The starting design is a 118-residue nanobody that sits against L-rhamnose mutarotase from Lentisphaerota, with its CDR3 loop reaching between the target's strands and helices. All structures and outcomes here are computed rather than measured, so every effect on binding is a prediction.

Target sequence: MIRKAFYMEIQPGRIAEYTRVHNPIPEELAAIIKRHGVHNYSIFHHPGTNAMFGYMEIESEEEFAKIGSYECCHKWWKQMTENLVCAAPGADKAKEEEMNEVFHLD

Starting nanobody: EVQLQASGGGLVQPGGSLRLSCAASGIISRFYLLSWYRQAPGKQREVVATIRSDGGTKYQDSVEGRFTISRDMAKNTVYLQMNSLKPEDTAVYFCNAFKFSFQFGGYWGQGTQVTVSS

In silico complex, binder last:
Amino acid sequence: MIRKAFYMEIQPGRIAEYTRVHNPIPEELAAIIKRHGVHNYSIFHHPGTNAMFGYMEIESEEEFAKIGSYECCHKWWKQMTENLVCAAPGADKAKEEEMNEVFHLD
Amino acid sequence: EVQLQASGGGLVQPGGSLRLSCAASGIISRFYLLSWYRQAPGKQREVVATIRSDGGTKYQDSVEGRFTISRDMAKNTVYLQMNSLKPEDTAVYFCNAFKFSFQFGGYWGQGTQVTVSS
């Protein structure tokens, strides 16, 4: 398994709506994510800064990349721009930054 | 942001060859995977060939031995050399540049039509 982590920012006042729409996420979206080998997928919110941290484990990069071929996933990610900070006005996706692993214990 | 432009499609006879190109506006060495997908009318989009950042390649079984994916880092371009083309290869071909993305599976180019017909 490959461990992946991401940084995002939640817009002020949007954490409650973000949480609501993720619990649960749409069934079709969940099925696609699971089909392509995503495991242990969690998103954490730091209330003091509104930083958001995503963590997941993936079986392979090749299978994970296939998730981007689904229209329903693109619609979901565009919808999330209503809650997450974007790099520019009118963006189709939220700003995110890949994080580096600095420690792991099995 | 990366913009992708796929080109090189056309009409070709069975047994013929085509070379698809996908020019990127950004540095393609930053991506984990560069891929070609295809979609025939009424069918799901499917991966045809991938090349990883370390240079490793993988092909759909039906095209292995006939298609070759390659890249030119200096030109930020990805290629698909298609040989021994068959009518079943008829589809719109799309390039994809995958940078691991929690919300987006990477960047997609506009498709280019490949038609294999006598």
């Amino acid at each position: 398994m490959i461990r992946k982590a991401f940084y995002m920012e939640i817009q002020p006042g949007r954490i409650a709506e973000y949480t609501r729409v993720h619990n649960p996420i749409p069934e079709e979206l969940a099925a696609i994510i699971k089909r392509h080998g995503v495991h242990n997928y969690s998103i954490f919110h730091h209330p003091g800064t509104n930083a958001m941290f995503g963590y997941m484990e993936i079986e392979s990069e090749e299978e994970f990349a296939k998730i981007g071929s689904y229209e329903c996933c693109h619609k979901w990610w565009k919808q999330m721009t209503e809650n997450l900070v974007c790099a520019a006005p009118g963006a189709d996706k939220a700003k995110e930054e890949e994080m580096n692993e600095v420690f792991h214990l099995d | 942001e990366v913009q992708l432009q796929a080109s090189g499609g056309g009409l070709v006879q069975p047994g013929g060859s085509l070379r698809l190109s996908c020019a990127a506006s950004g540095i393609i060495s930053r991506f984990y995977l560069l891929s070609w997908y295809r979609q025939a009318p009424g069918k799901q989009r499917e991966v045809v060939a991938t090349i990883r950042s370390d240079g490793g390649t993988k092909y759909q079984d039906s095209v292995e031995g006939r298609f070759t994916i390659s890249r030119d880092m200096a030109k930020n371009t990805v290629y698909l050399q298609m040989n021994s083309l068959k009518p079943e290869d008829t589809a719109v071909y799309f390039c994809n540049a995958f940078k691991f993305s929690f919300q987006f599976g990477g960047y997609w180019g506009q498709g280019t039509q490949v038609t294999v017909s006598s």

Residues are numbered sequentially along each chain, not by an antibody scheme. In CDR3, Phe100 and Phe102 lie on a hydrophobic patch around target Phe6 and Met56, while Ser101 and Gln103 hydrogen-bond to target Glu96. Along the target's helical surface, binder Tyr32 meets Glu61, binder Arg52 forms a salt bridge with Glu62, and framework residues Tyr37 and Trp108 rest on Ser69.

Trial 1 makes four CDR3 mutations, F98Y/S101T/F102N/F104T. Phe98 touches target Phe64 and Ala65, Ser101 bonds to target Glu96, Phe102 covers the hydrophobic patch, and Phe104 touches target Trp77 and Lys93. The substitutions are predicted to reduce affinity for the target. No reliable pose emerges. Replacing two rings with small polar groups may cost packing, but no single mutation can be blamed.

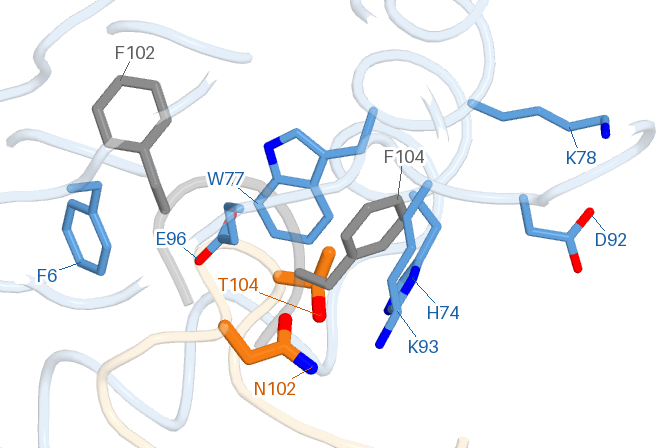
F102N/F104T overlaid on the earlier pose near target Phe6, Trp77 and Lys93, with old side chains gray, new ones orange and target residues blue. These views use one predicted model apiece and draw its polar contacts as dashes; the discussion ignores those that don't recur across predictions.

Trial 2 makes F104I alone, replacing the ring against target Trp77 and Lys93. F104I probably impairs binding, according to the model. Its contacts are uncertain, but in this loop arrangement a flat ring may fit better than a side chain that branches near the backbone.

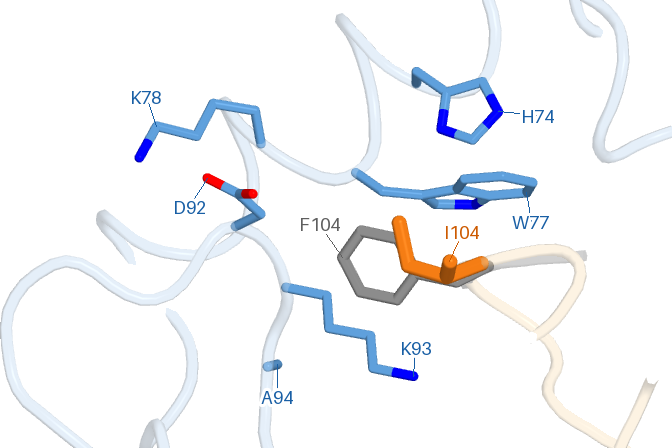
F104I beside target His74, Trp77 and Lys93.

Trial 3 combines F98M/S101H/Q103M/F104L. The old residues touch, respectively, target Phe64 and Ala65; Glu96; Met8, Trp77, Ala94 and Glu96; and Trp77 and Lys93. For this set, the predicted binding verdict is unfavorable. The variant cannot be placed with confidence, so contacts do not explain the result.

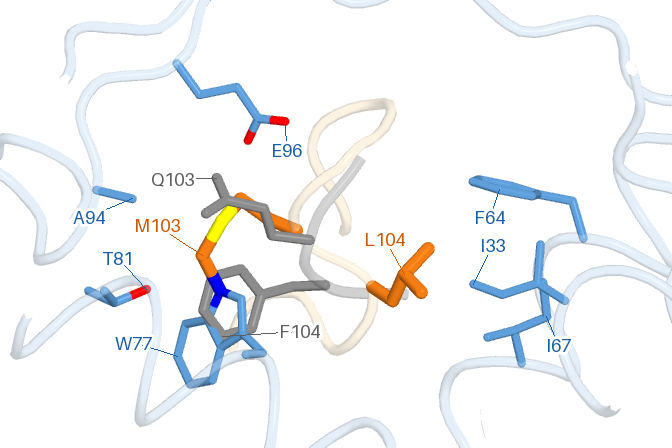
Q103M/F104L among target Phe64, Trp77 and Glu96.

Trial 4 tests Q103I. Binder Gln103 lies against target Met8, Trp77 and Ala94, bonds through its backbone to Trp77 and Glu96, and reaches Glu96 with its side chain too. The computed call on Q103I is worse. No dependable pose results, though isoleucine's inability to make a side-chain hydrogen bond is a plausible cause.

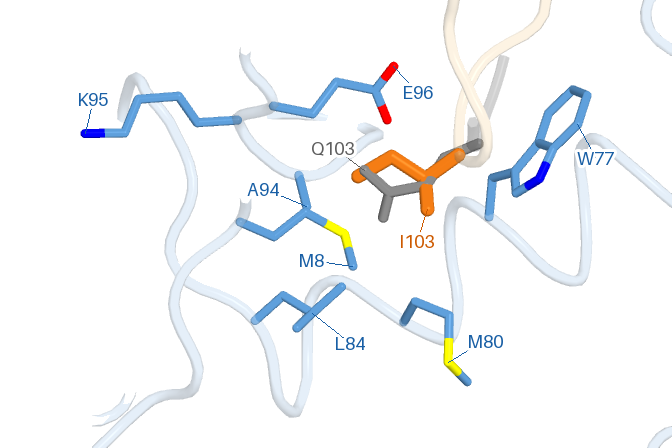
Q103I near target Met8, Trp77 and Glu96.

Trial 5 replaces the same glutamine, the partner of target Glu96, with Q103L. This substitution is expected to reduce affinity, and the pose is again uncertain. Two differently branched hydrocarbons fare alike, which suggests that the missing polar group matters more than the shape.

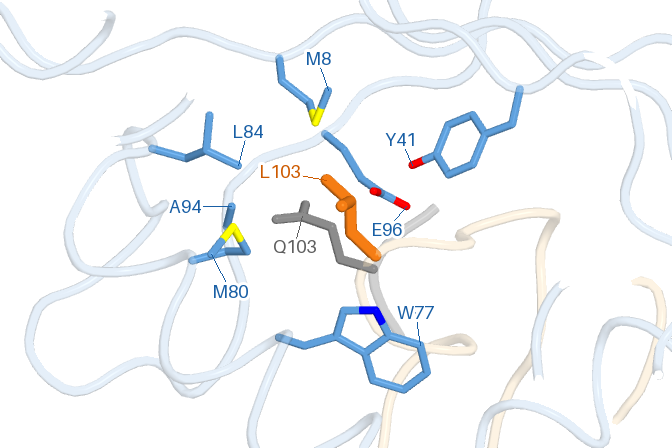
Q103L near target Met8, Tyr41, Trp77 and Glu96.

Trial 6 makes Q103H at that same site between target Met8, Trp77 and Glu96. In the model, Q103H probably improves binding, and it is carried forward. His103 keeps both backbone and side-chain bonds to target Glu96, still touches Met8 and Trp77, and adds Phe6. Some contacts lapse, including that of binder Tyr32 with target Glu61. Histidine likely suits this mixed site because it offers an aromatic face and a hydrogen-bond donor together.

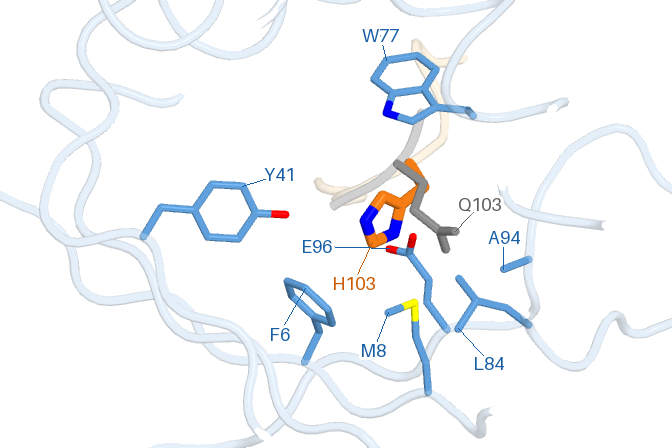
Q103H among target Phe6, Met8, Trp77 and Glu96.

Trial 7 adds Y32K/F98Y. Binder Tyr32 now has no stable partner, and Phe98 rests on target Phe64 and Ala65. Looking at Y32K/F98Y, the predicted binding verdict is favorable, and both join Q103H in the best design so far. Lys32 forms a salt bridge with target Glu61, despite lying near the like-charged target Lys4. Tyr98 keeps the ring's packing and hydrogen-bonds to the same glutamate. Engaging that carboxylate probably explains the gain, although the two contributions cannot be separated.

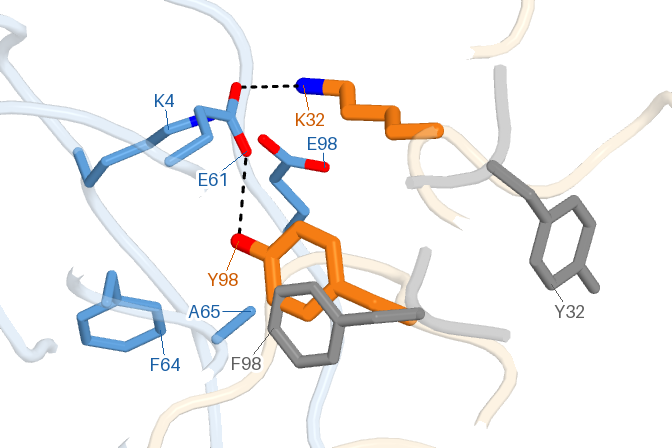
Y32K/F98Y around target Lys4, Glu61, Phe64 and Ala65.

Trial 8 tests L33G/R52W/S101D/F102L. Binder Leu33 touches target Glu61 and Glu62, Arg52 only grazes the latter, Ser101 bonds to target Glu96, and Phe102 contacts target Phe6, Ile33, Tyr41, Met56 and Phe64. The computed call is much worse. With no trustworthy pose, one can only suspect lost packing, or repulsion between the new aspartate and target Glu96.

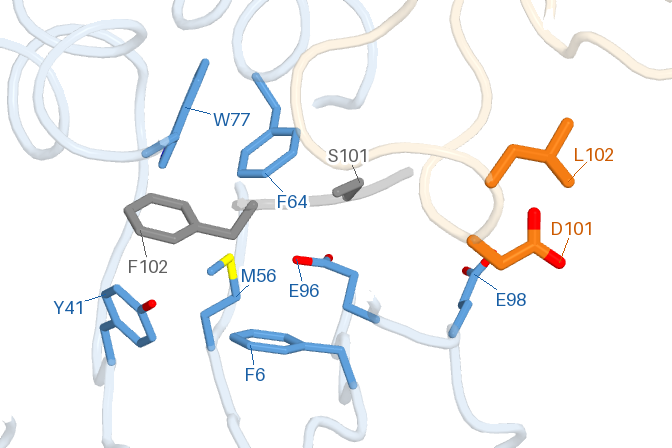
S101D/F102L overlaid on the earlier pose near target Phe6, Met56 and Glu96.

Trial 9 makes F102Y/F104L, changing the ring in the hydrophobic patch and the ring on target Lys93. The pair is predicted to reduce affinity. Tyr102 retains target Phe6 and Tyr41 but loses Ile33, Met56, Phe64 and the backbone bond to Trp77, while binder Leu104 shifts onto that tryptophan. A hydroxyl may be unwelcome in so nonpolar a pocket, though the leucine could also contribute.

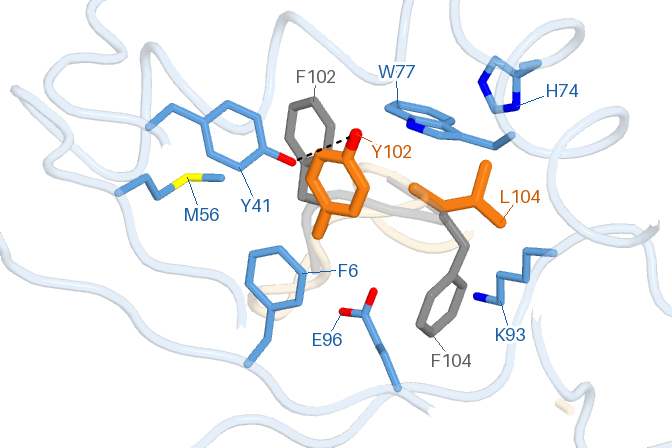
F102Y/F104L near target Phe6, Tyr41, Trp77 and Lys93.

Trial 10 makes Y98G, where the tyrosine bonds to target Glu61 and covers Phe64 and Ala65. By prediction, Y98G probably impairs binding severely. No convincing pose remains. Glycine removes the side chain and loosens the backbone, and either could unseat the loop from the helix.

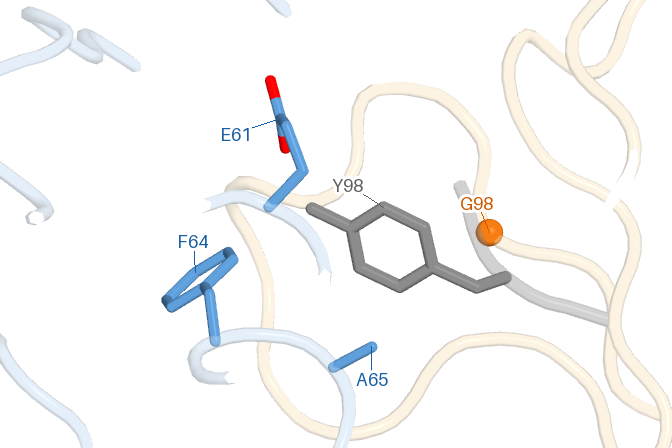
Y98G opposite target Glu61, Phe64 and Ala65.

Trial 11 combines F100I/S101G/F102Y/G106R. Binder Phe100 touches target Lys4, Phe6, Met56, Phe64 and Glu98. Of the other binder residues, Ser101 bonds to target Glu96, Phe102 occupies the pocket, and Gly106 has no lasting contact. The predicted binding verdict is strongly unfavorable. The placement is unresolved, but altering both central rings may disrupt the hydrophobic core of the interface.

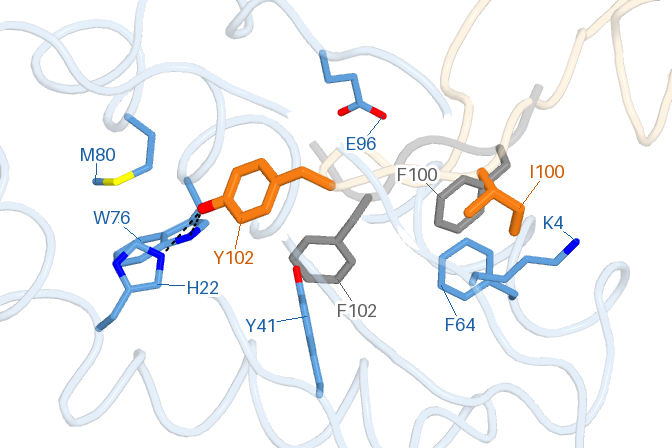
F100I/F102Y with target Lys4, Tyr41, Phe64 and Glu96.

Trial 12 tests L33Y/F100Y, changing the leucine on target Glu61 and Glu62 and the ring on target Phe6 and Met56. The computed call on this pair is much worse. There is no firm pose to interpret. Crowding at binder position 33 and burial of a hydroxyl at 100 are both possible.

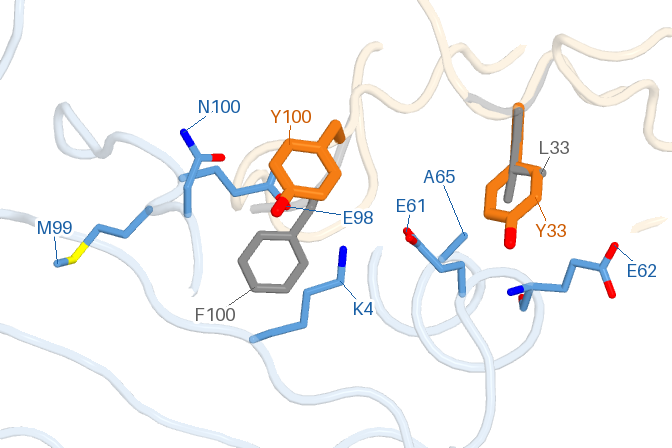
L33Y/F100Y overlaid on the earlier pose near target Lys4, Glu61, Glu62 and Glu98.

Trial 13 makes K32R/Y98W, replacing the two residues that bond to target Glu61. The substitutions are predicted to be about neutral with respect to affinity, and they are not kept. Arg32 bridges to both target Glu61 and Glu98, while Trp98 preserves the packing but loses the hydrogen bond. Binder Phe100 also slips off target Phe6 and Met56 toward Ile58 and Glu61. The gains and losses may simply cancel.

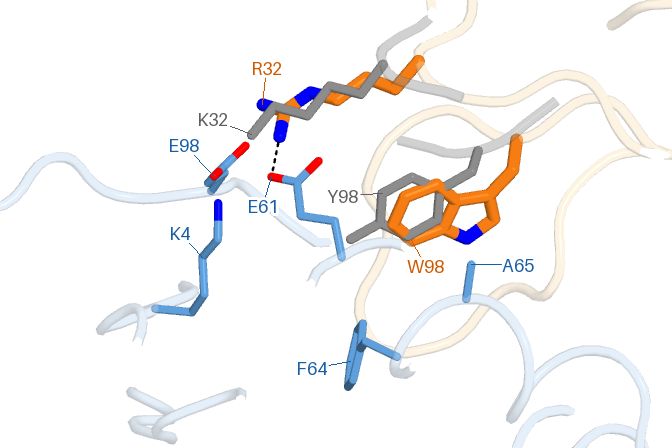
K32R/Y98W around target Lys4, Glu61, Phe64 and Glu98.

Trial 14 tests L33V/F102V. Leu33 rests on target Glu61 and Glu62, and Phe102 reaches target Ile33, Tyr41 and Met56 in the pocket. The model indicates that L33V/F102V probably impairs binding greatly. It yields no reliable pose, and valine may be too short to span either gap.

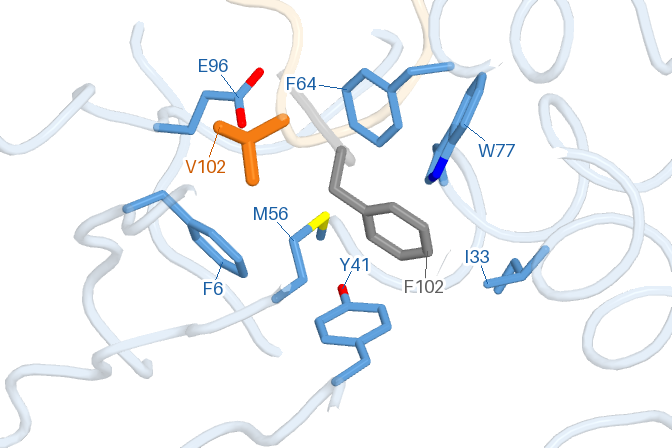
F102V among target Phe6, Ile33, Tyr41 and Met56.

Trial 15 makes F100D, at the ring lying between target Lys4, Phe6, Met56, Phe64 and Glu98. Looking at F100D, the computed binding verdict is unfavorable. Asp100 gains a salt bridge to target Lys4 but gives up the hydrophobic contacts and sits near target Glu61 and Glu98. Binder Ser101 also loses its bond to target Glu96. One salt bridge apparently cannot repay lost packing and nearby like charges.

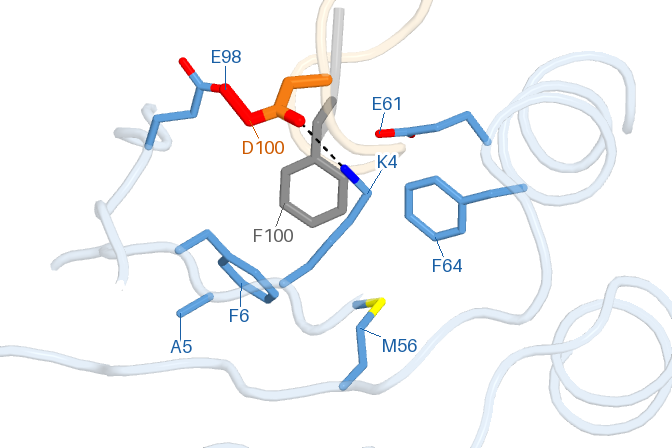
F100D near target Lys4, Phe6, Glu61 and Glu98.

Trial 16 combines I28L/S101P/F102L/F104G. In the binder, Ile28 has no stable contact, Ser101 bonds to target Glu96, Phe102 fills the pocket, and Phe104 touches target Lys93. The computed call is better, and all four mutations enter the best design so far.

The loop's contacts are rearranged. Pro101 lies on target Phe6 and Glu96 through Glu98, Leu102 settles against target Phe64, Ala65, Ile67, Gly68 and Trp77, and the Gly104 backbone bonds to target His74. Binder Leu28 still makes no steady contact. F102L was also part of the unfavorable set in trial 8, so its value may depend on its neighbors. Rigid proline and flexible glycine could permit a new loop shape, although no mutation is isolated here.

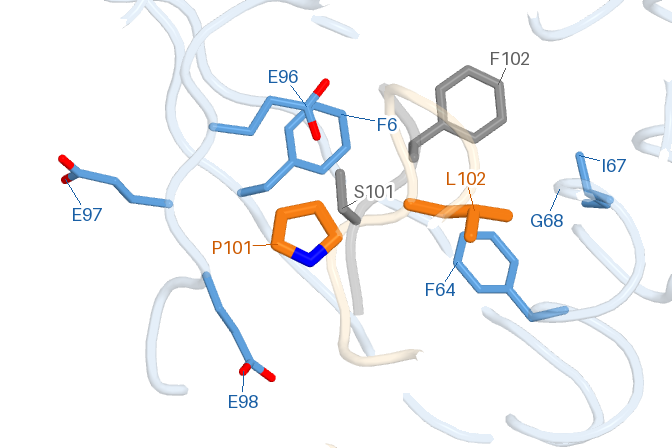
S101P/F102L among target Phe6, Phe64, Ile67 and Glu96.

Trial 17 tests L33E/Y98R/P101L/L102F. Binder Leu33 touches target Glu62, Tyr98 bonds to target Glu61, and Pro101 and Leu102 hold the contacts just described. These substitutions are predicted to reduce affinity sharply. No pose is secure. A glutamate beside target Glu62 could be repelled, and removing proline could undo the loop shape.

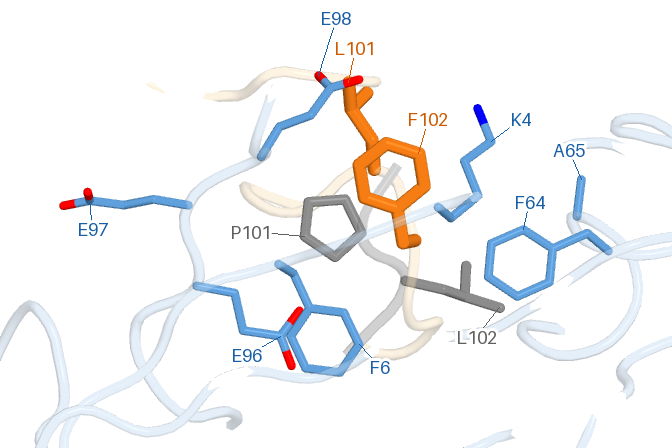
P101L/L102F near target Phe6, Phe64 and Glu96.

Trial 18 makes Y98W alone, replacing the tyrosine on target Glu61, Phe64 and Ala65. As modeled, Y98W probably impairs binding severely. Trp98 loses the hydrogen bond and only brushes target Phe64 and Gly68. The same mutation was tolerated alongside K32R in trial 13. Perhaps arginine compensated there, or the rearranged loop leaves less room for the larger ring.

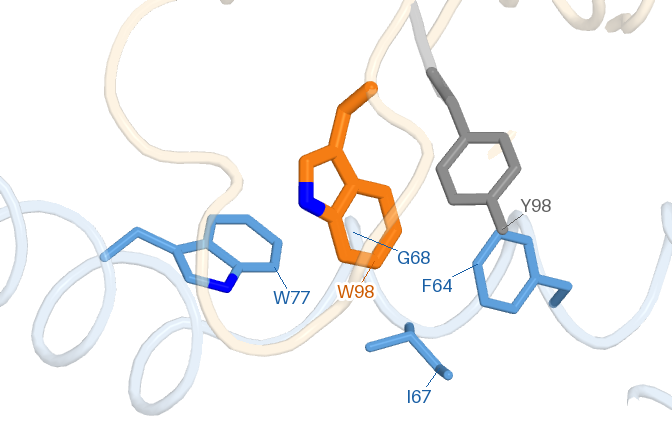
Y98W near target Phe64, Ile67 and Gly68, with the old binder overlaid on the new pose.

Trial 19 combines L33F/R52K/Y98M/L102N. Binder Leu33 touches target Glu62 and Arg52 forms a salt bridge with it, while binder Tyr98 and Leu102 both lie on target Phe64 and Ala65. The predicted binding verdict is strongly unfavorable. The variant has no well-defined pose. A polar asparagine on a hydrophobic surface and the loss of the tyrosine are both plausible causes.

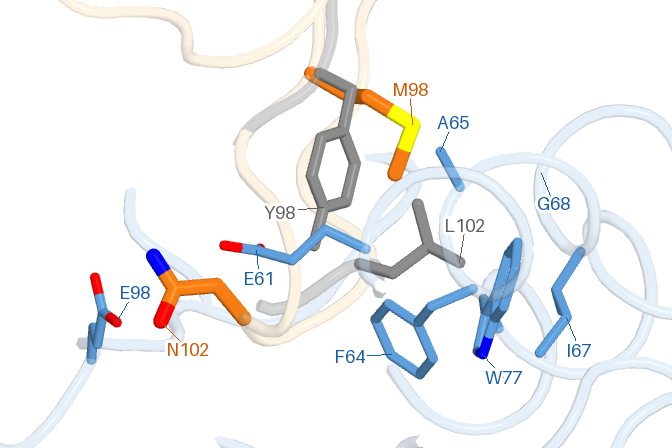
Y98M/L102N overlaid on the earlier pose near target Glu61, Phe64, Ile67 and Trp77.

The best design overall comes from trial 16 and carries I28L/Y32K/F98Y/S101P/F102L/Q103H/F104G. It is predicted to bind far better than the start, with moderate confidence in the modeled interface.

Final nanobody: EVQLQASGGGLVQPGGSLRLSCAASGILSRFKLLSWYRQAPGKQREVVATIRSDGGTKYQDSVEGRFTISRDMAKNTVYLQMNSLKPEDTAVYFCNAYKFPLHGGGYWGQGTQVTVSS

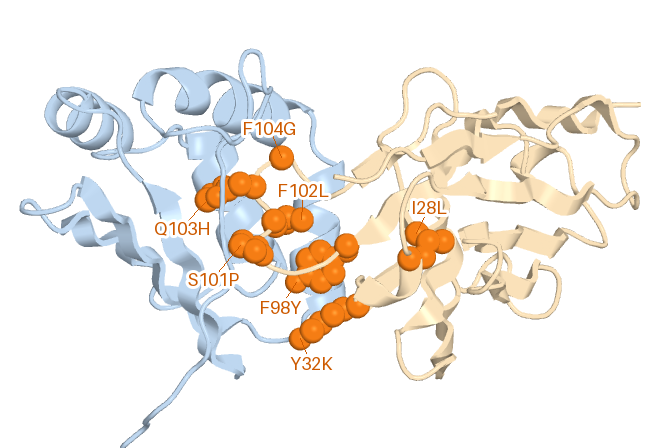
The final complex, with the target pale blue, the binder pale orange and side chains that differ from the start as orange spheres.

For this target, the predictions favor a hydrophobic CDR3 center bordered by partners for the target's glutamates. Binder position 100 is best served by phenylalanine over target Phe6, Met56 and Phe64. Position 98 favors tyrosine, which packs on the helix while bonding to target Glu61, and position 103 favors histidine, which meets target Phe6 and Trp77 while bonding to Glu96. At the rim, binder Lys32 pairs with target Glu61, and binder Arg52 and Lys58 pair with target Glu62, against which binder Leu33 also rests.

Binder positions 101, 102 and 104 are best treated as a unit, with proline, leucine and glycine favored together. The predictions argue against purely aliphatic residues at 103, aspartate at 100, and glycine at 98, as well as tryptophan at 98 in the final loop. More tentatively, because they appear only in combinations, they disfavor polar residues at 102 and new acids beside the target's glutamates.